User: How does this antibody Fv sit on its target, a bacterial DUF4911 domain-containing protein?

Target: MPVPLPTIDDDALVWRRIRVPERDVGFVRGVLEASEGLACMFAEKGGDLMLVSPSSQEQRLDEVIDDLRVELGAIVTERGANGGRKREPSSDGHA

Starting design: VH: QVQLVQSGAEVKKPGASVKVSCKASGYTFTFGLNSWVRQAPGQGLEWMGVIAQSRRPKYAQKLQGRVTMTTDTSTSTAYMELRSLRSDDTAVYYCARDDYGAAEVWGQGTTVTVSS VL: DIQMTQSPSSLSASVGDRVTITCRASEDIDGSLSWYQQKPGKAPKLLIYAATKLFTGVPSRFSGSGSGTDFTLTISSLQPEDFATYYCQQSYSETTFGQGTKLEIK

Structure prediction before any mutation:
């Protein structure tokens, strides 16, 4: 069950959930490892990846993601940032 | 809130080139992909290519060699140039913003008519 | 390249009907699929992305399902403003669109 990171302090972090072909997960990992300090990658199932980055790296992260999308056909299924998305836990039914 | 406004209609002769502009407003030309899609009269949608802010493009294979896509971040404008025009290039040309893997915001379309 | 085949190519339905439109990919696209609505003379509008996610502002009567090669757009209760042509699009490898499905209201 992939959960948007509503518990992440979005003053300090940004996150992107992306989907790539499963065969390309190793390539994405390699790109991130070569991009020191950019993001941590969490693989949930096959090509379903969560990338978490300091908010100071947000533009750099999005540039890398866009290049991956051109190269691999990656899509962004969810994203969180200040000013981009609401971060309330209303999806759990608390309302 | 983001809007894409395209340049006006064009009438061209075979062999000429056309360059369509697509200006973003609403102050968010900072990331994402700029896609170009065309639609011939009475036909479906045809993807032409995409360009990232790094200026890295990828073009539909049938158009490779005839199309150039560029961006100008200082003016928040994307451009698509199609060269060596043929009558079957007559279509409405759309630009779109693609922040997630789908075209979320579309321009109004630019009609290009190629006739002798 | 990946072929996207929509069915039916056209259909007629009444206000209030449940309508389904299918899109079949020639190979596994792992949920990298979107749906668009296009009315005559207008640019397409995004309805669904990532196969199942409803785009902001789209009425909740629209839903998407499927993964792999078989995908469905459902309109749970057809409204008069839903007559349009609907397109699927895969973004898994070198984007392609389906041929479109024209929905006419009886």
């Amino acid at each position: 069950m992939p959960v948007p990171l509503p518990t992440i302090d979005d003053d300090a972090l940004v996150w992107r959930r992306i989907r790539v072909p499963e065969r390309d997960v190793g390539f994405v990992r390699g790109v991130l490892e070569a991009s020191e300090g950019l993001a941590c990658m969490f693989a949930e199932k096959g090509g379903d990846l969560m990338l978490v980055s300091p908010s100071s790296q947000e533009q750099r992260l999005d540039e890398v993601i866009d290049d991956l999308r051109v190269e691999l056909g990656a899509i962004v299924t969810e994203r969180g940032a200040n000013g981009g998305r609401k971060r309330e836990p209303s999806s759990d039914g608390h309302a | 809130q983001v809007q894409l406004v395209q340049s006006g209609a064009e009438v061209k002769k075979p062999g000429a080139s056309v360059k369509v502009s697509c200006k973003a407003s609403g102050y968010t030309f900072t990331f994402g992909l700029n896609s170009w899609v065309r639609q011939a009269p009475g036909q479906g949608l045809e993807w032409m290519g995409v360009i990232a802010q790094s200026r890295r493009p990828k073009y539909a294979q049938k158009l490779q060699g005839r199309v150039t896509m560029t961006t100008d971040t200082s003016t928040s404008t994307a451009y698509m140039e199609l060269r060596s025009l043929r009558s079957d290039d007559t279509a409405v040309y759309y630009c779109a913003r693609d922040d997630y893997g789908a075209a979320e915001v579309w321009g109004q379309g630019t009609t290009v008519t190629v006739s002798s | 390249d990946i072929q996207m085949t929509q069915s039916p190519s056209s259909l007629s339905a009444s206000v209030g009907d449940r309508v389904t439109i299918t899109c079949r990919a020639s190979e596994d696209i792992d949920g990298s699929l979107s749906w668009y609505q296009q009315k005559p003379g207008k640019a397409p509008k995004l309805l669904i992305y990532a196969a199942t996610k409803l785009f902001t502002g789209v009425p909740s009567r629209f839903s998407g399902s499927g993964s792999g090669t078989d995908f469905t757009l459902t309109i749970s209760s057809l409204q008069p403003e839903d007559f349009a042509t609907y397109y699927c699009q895969q973004s898994y490898s070198e984007t392609t669109f389906g041929q479109g499905t024209k929905l006419e209201i009886k």

Expert: All structures and outcomes here come from computational prediction, with nothing measured in a lab. Numbering is sequential along each chain.

The heavy chain covers an acidic target helix. Heavy-chain F31 rests against target D62 and R79, heavy-chain L33 against D66, R69 and V70, and the heavy-chain G32 backbone hydrogen-bonds to D66. Heavy-chain R56 and D98 form salt bridges with target E71 and R69, respectively, while heavy-chain Y100 pairs backbones with target strand residue V76. Light-chain Y92 meets target P21 and R23.

User: Is light-chain D30E likely to make the binder stickier?

Expert: Yes, likely stickier, and this mutant becomes the incumbent, the design that further mutations build on. In CDR-L1, aspartate only grazes target R19 and V20. The longer glutamate lies near target E22, a like charge, which hardly explains the gain. A new contact between heavy-chain R56 and target D67 may contribute.

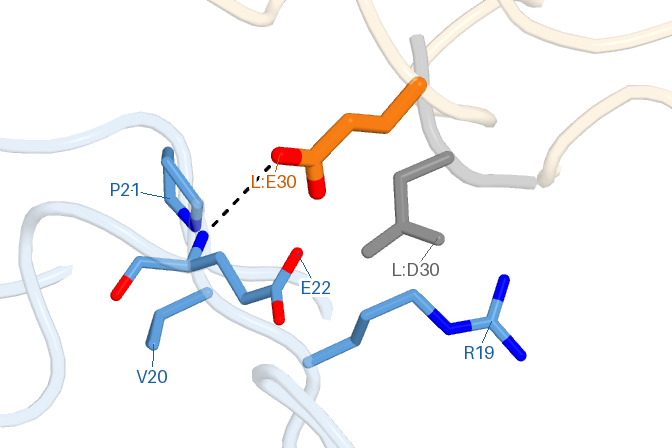
Light-chain D30E beside target R19 to E22, with the old side chain gray, the new one orange and target residues blue. Each close-up shows one of several predicted models, with close polar atoms joined by dashes; the text goes by what most predictions agree on, which may be fewer bonds.

User: Does heavy-chain V50F/R56Y/Y100F bind more tightly or more loosely than the incumbent?

Expert: Far more loosely, by prediction. In the incumbent, heavy-chain V50 touches target V70, heavy-chain R56 pairs with E71, and heavy-chain Y100 lies against V76 and R79. The mutant cannot be placed reliably. Crowding or lost charge could be responsible, but no mutation is isolated.

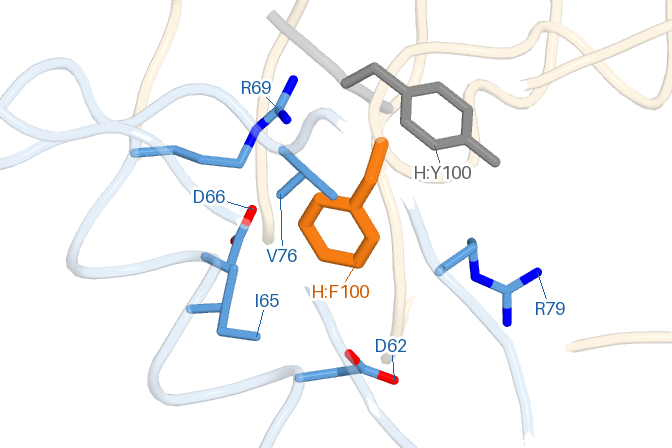
Heavy-chain Y100F with target D62, R69, V76 and R79.

User: Compare heavy-chain G101H with the incumbent: which binds more tightly?

Expert: The incumbent, by a large predicted margin. This CDR-H3 glycine skims target R69 and I75, whereas histidine hydrogen-bonds to the target V76 backbone. The binder shifts, bringing light-chain K53 onto target T77 and E78 but losing heavy-chain contacts with R79 and D67. Those losses may outweigh the new bonds.

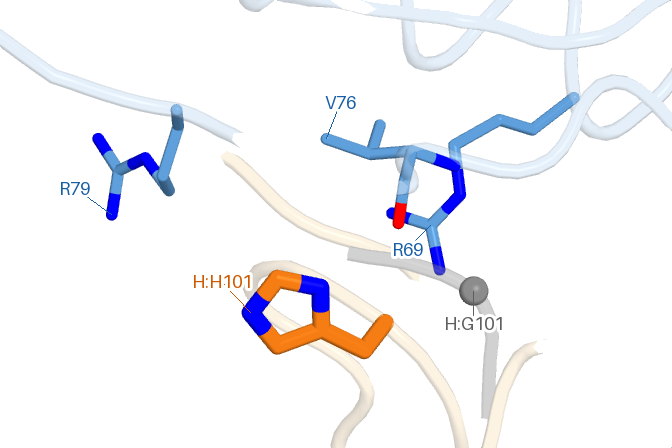
Heavy-chain G101H near target R69, V76 and R79, with the old binder overlaid on the new pose.

User: Is heavy-chain L33W/Y100D with light-chain Y92D likely to be stickier?

Expert: No, likely much less sticky, and no trustworthy pose emerges. Tryptophan may be too bulky where leucine fits against target D66, R69 and V70. The aspartates also remove rings that lie on target V76 and P21, and add negative charge facing an acidic site. These effects cannot be separated.

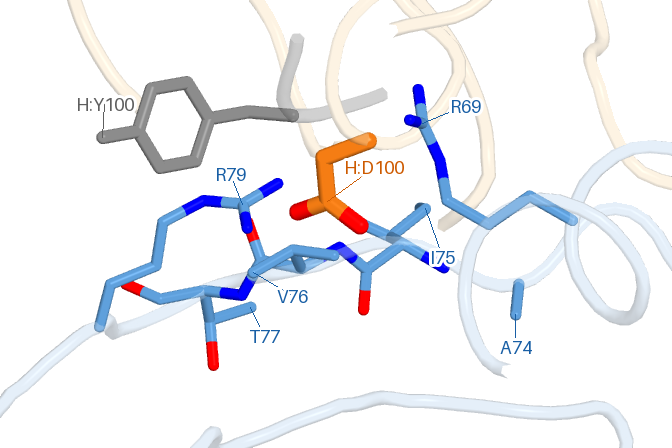
Heavy-chain Y100D near target R69, V76 and R79, with the mutant overlaid on the earlier pose.

User: Does heavy-chain F31Q/S54Y tighten or loosen binding?

Expert: It loosens predicted binding. In CDR-H1, glutamine gives up phenylalanine's packing against target D62 and R79 and finds no stable partner. In CDR-H2, tyrosine trades serine's hydrogen bond to target D67 for contact with E63. The pose also moves, so either mutation could be responsible.

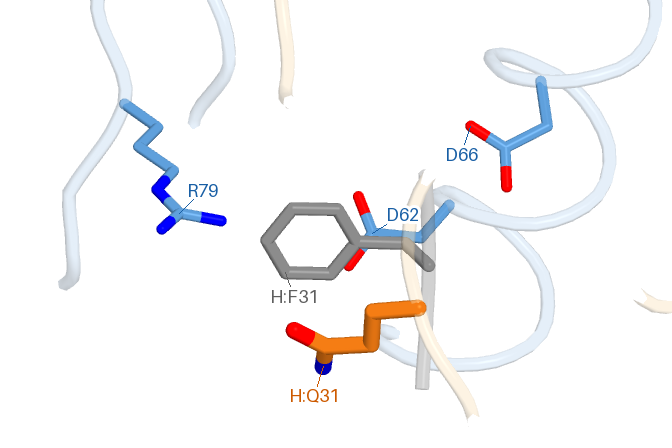
Heavy-chain F31Q with target D62, D66 and R79.

User: Which binds more tightly, heavy-chain F31H/S54R or the incumbent?

Expert: The incumbent is predicted to. Histidine keeps contact with target D62 but loses R79, while arginine replaces the hydrogen bond to target D67 with a salt bridge to E63. Adding a complementary charge is apparently not enough in this combination.

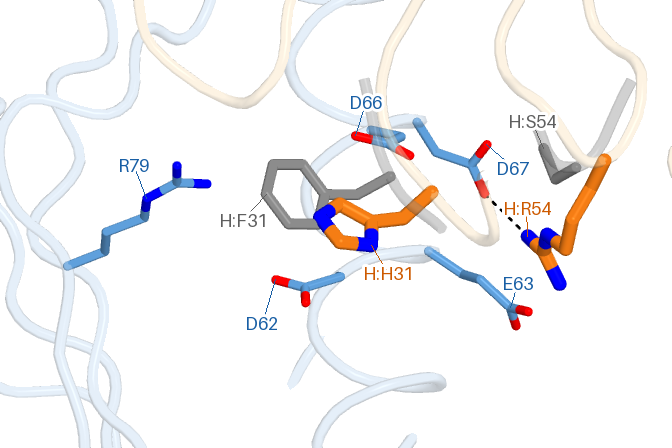
Heavy-chain F31H/S54R with target D62, E63, D67 and R79.

User: Should heavy-chain S54T/G101Y with light-chain S32W make the binder stickier?

Expert: No, it is expected to be far less sticky. Heavy-chain S54 bonds to target D67 in the incumbent, while heavy-chain G101 and light-chain S32 just brush target I75. Two large rings might crowd that area together, but without a dependable pose this remains a guess.

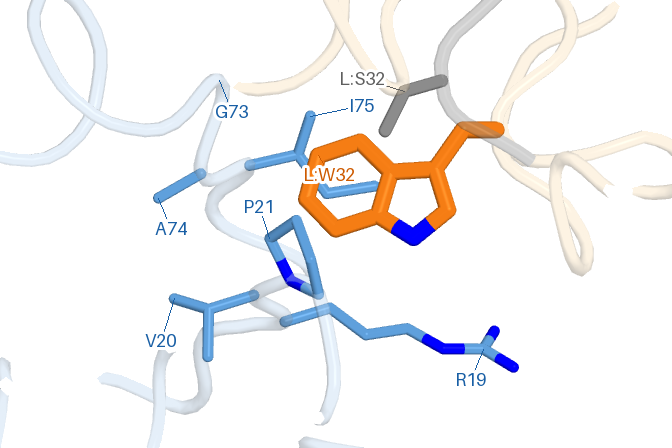
Light-chain S32W with target R19, P21 and I75.

User: Is heavy-chain F31L/P57T/G101I a tighter or looser binder than the incumbent?

Expert: Tighter, as modelled, and all three mutations carry forward. Leucine lies against target D62 and E63, where phenylalanine meets D62 and R79. Threonine, like proline, only skims target V70. Isoleucine gains packing against target T77 that glycine lacks.

The binder shifts, and backbone hydrogen bonds from CDR-H3 to target V76 and R79 disappear. In exchange, heavy-chain Y100 bonds to target D62, light-chain E30 reaches target P21, and the light-chain A50 backbone bonds to target R19. The gain may come from this new seating, with no single mutation taking credit.

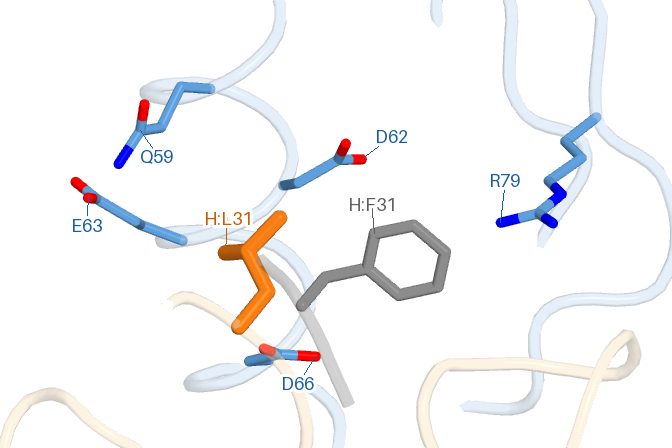
Heavy-chain F31L with target D62, E63 and R79.

User: Between heavy-chain Y100G/A102I and the incumbent, which holds more tightly?

Expert: The mutant, by prediction, so it becomes the incumbent. Glycine surrenders tyrosine's hydrogen bond to target D62 and its packing against D62, I65, R69 and V76, leaving a faint touch on R69. Isoleucine has no lasting contact, where alanine grazes target R79. The contacts do not explain the gain, though glycine might let CDR-H3 relax.

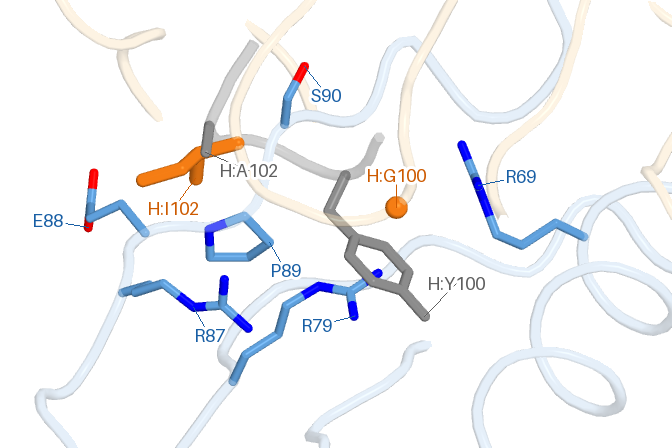
Heavy-chain Y100G/A102I near target R69, R79 and P89, with the old binder overlaid on the new pose.

User: Is heavy-chain I101Y likely to add stickiness?

Expert: No, binding is likely unchanged, and isoleucine stays. In this incumbent it only brushes target R79, while tyrosine lies against V76 and R79. Light-chain Y49 also gains contact with target I75, yet the extra packing along this strand brings no clear benefit.

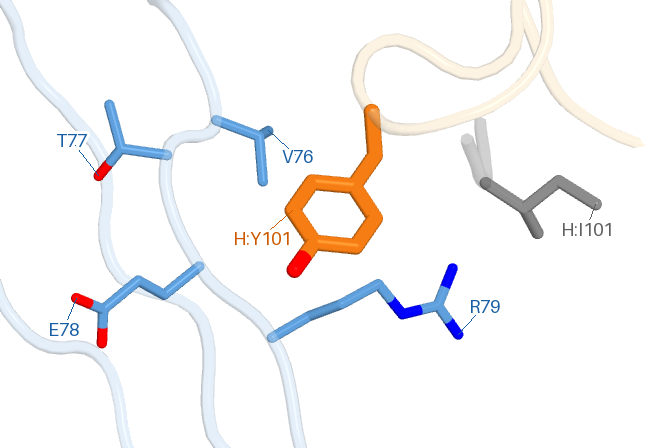
Heavy-chain I101Y beside target V76 to R79, with the old binder overlaid on the new pose.

User: Does heavy-chain R56Y bind more tightly or more loosely?

Expert: Much more loosely, in the prediction. This CDR-H2 arginine lies across target D67, V70 and E71 and forms salt bridges with both acids. Tyrosine keeps the packing and hydrogen-bonds to E71, but is neutral. That points to the positive charge as the important feature.

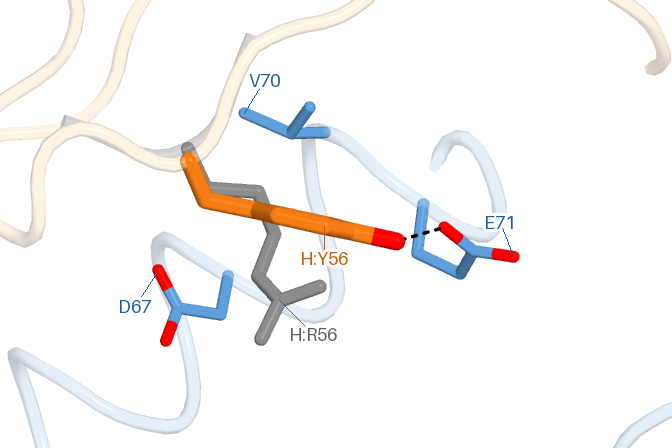
Heavy-chain R56Y with target D67, V70 and E71.

User: Compare heavy-chain R56K with the incumbent: which is tighter?

Expert: Neither; their predicted binding is equivalent, and arginine stays. Lysine covers the same target residues and keeps the salt bridge to E71, though not to D67. Set beside the tyrosine result, this suggests that a positive charge reaching E71 is sufficient.

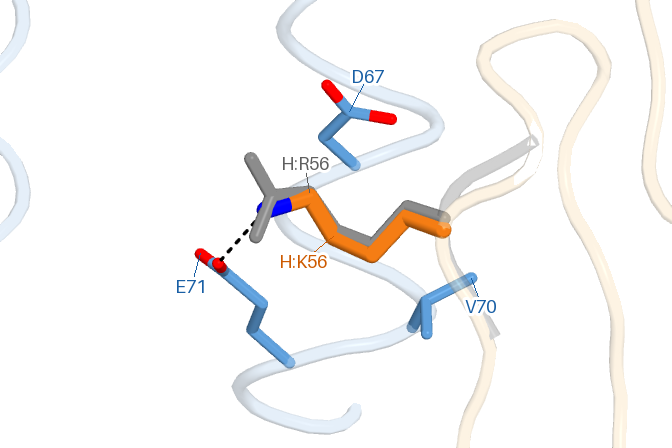
Heavy-chain R56K with target D67, V70 and E71.

User: Is heavy-chain D98E with light-chain E30H likely to be stickier?

Expert: No, likely less sticky. The longer heavy-chain acid keeps the salt bridge to target R69. Light-chain E30 rests against target P21 and E22 and bonds to the E22 backbone, whereas histidine instead makes a backbone hydrogen bond to target R19. The pose shifts, adding light-chain contacts with target I75 and E78 but costing light-chain A50 its bond to R19 and light-chain Y92 its packing on R23. Either mutation could drive this.

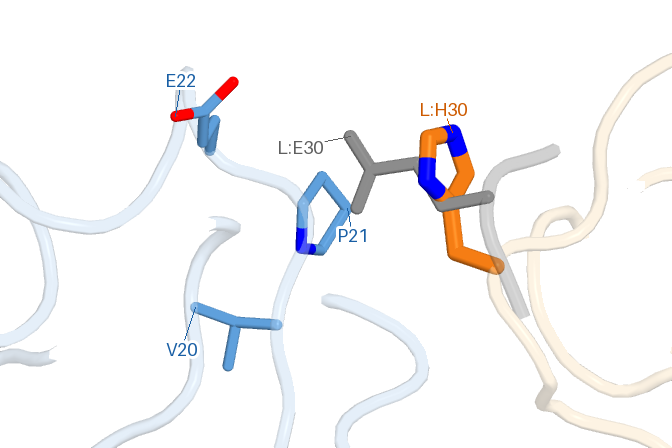
Light-chain E30H with target V20, P21 and E22.

User: Does light-chain Y49F tighten or loosen binding?

Expert: Neither; it is computed to bind about as well, and tyrosine stays. Both rings at this framework position merely skim target I75, V76 and T77, so the hydroxyl appears to contribute little.

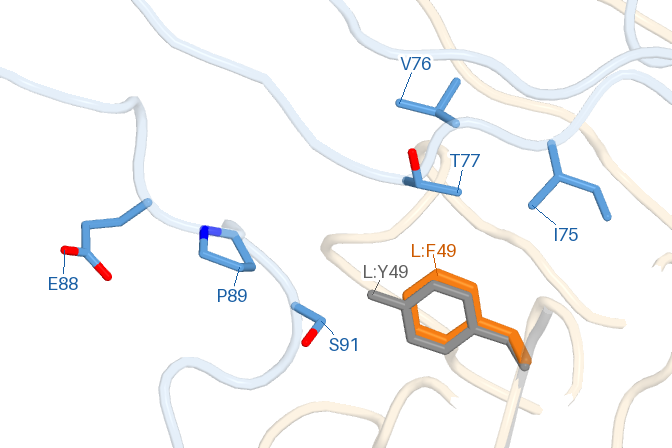
Light-chain Y49F with target I75, V76 and T77.

User: Which binds more tightly, heavy-chain S54K or the incumbent?

Expert: Neither, as predicted, so serine remains. Lysine loses the hydrogen bond to target D67 and finds no consistent partner. That bond seems dispensable here, and a positive charge without a partner seems to add little.

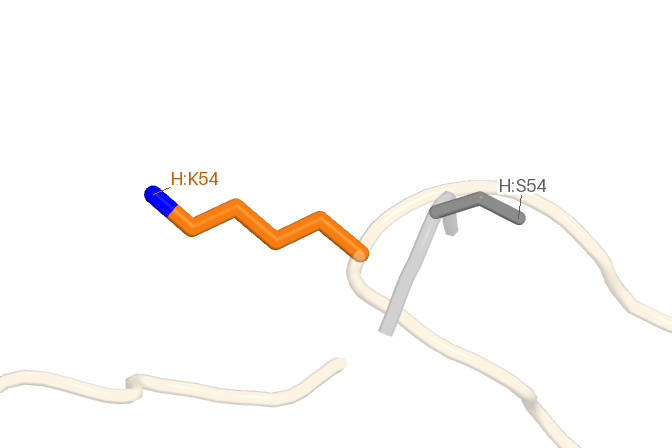
Heavy-chain S54K, with the old binder overlaid on the new pose and no target residue close enough to draw.

User: Is heavy-chain I102V with light-chain S93G likely to make the binder stickier?

Expert: No, likely unchanged, and the incumbent stands. Neither original residue engages the target steadily. Valine just grazes target P89 and the CDR-L3 glycine finds no partner, consistent with both positions being peripheral.

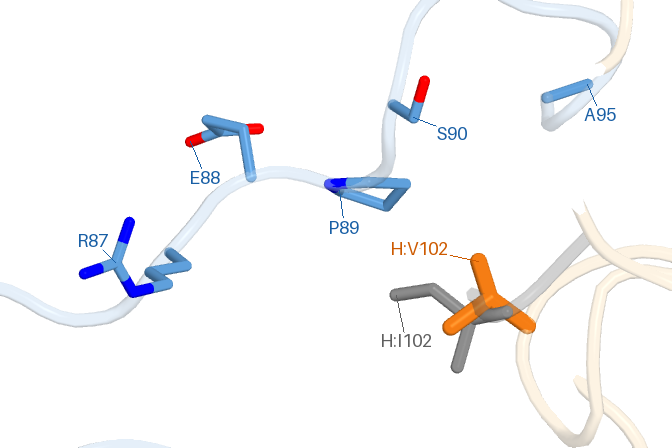
Heavy-chain I102V with target R87 to S90.

User: Which design is best overall, and what does this target want from a binder?

Expert: The best carries light-chain D30E and heavy-chain F31L/P57T/Y100G/G101I/A102I. Its interface is confidently modelled, and its predicted binding is far better than the starting design's.

Final design: VH: QVQLVQSGAEVKKPGASVKVSCKASGYTFTLGLNSWVRQAPGQGLEWMGVIAQSRRTKYAQKLQGRVTMTTDTSTSTAYMELRSLRSDDTAVYYCARDDGIIAEVWGQGTTVTVSS VL: DIQMTQSPSSLSASVGDRVTITCRASEDIEGSLSWYQQKPGKAPKLLIYAATKLFTGVPSRFSGSGSGTDFTLTISSLQPEDFATYYCQQSYSETTFGQGTKLEIK

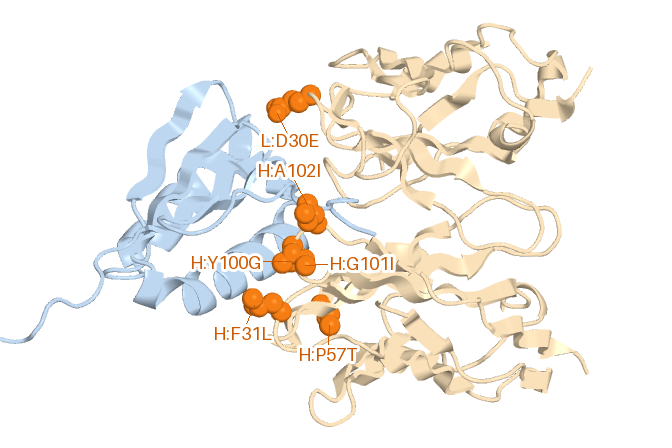
The whole final complex, with the target pale blue, the binder pale orange and side chains that differ from the start as orange spheres.

The predictions most clearly favor a positive side chain, arginine or lysine, at heavy-chain 56, facing target E71. The best design also sets heavy-chain L31, L33 and V50 against the same helix, with heavy-chain D98 paired to target R69. Light-chain E30 and Y92 cover target P21 to R23, and glutamate is favored over aspartate at light-chain 30. The hydrophobic residues, heavy-chain D98 and light-chain Y92 are only ever changed alongside other mutations, so their individual roles are less certain.

In CDR-H3, the predictions favor glycine at heavy-chain 100 followed by hydrophobic residues, despite little direct contact. Light-chain 49 and heavy-chain 54 tolerate the single mutations tried. They argue against removing the charge at heavy-chain 56, against histidine at heavy-chain 101 in the original loop and, more tentatively, against polar residues at heavy-chain 31 or several bulky additions at once.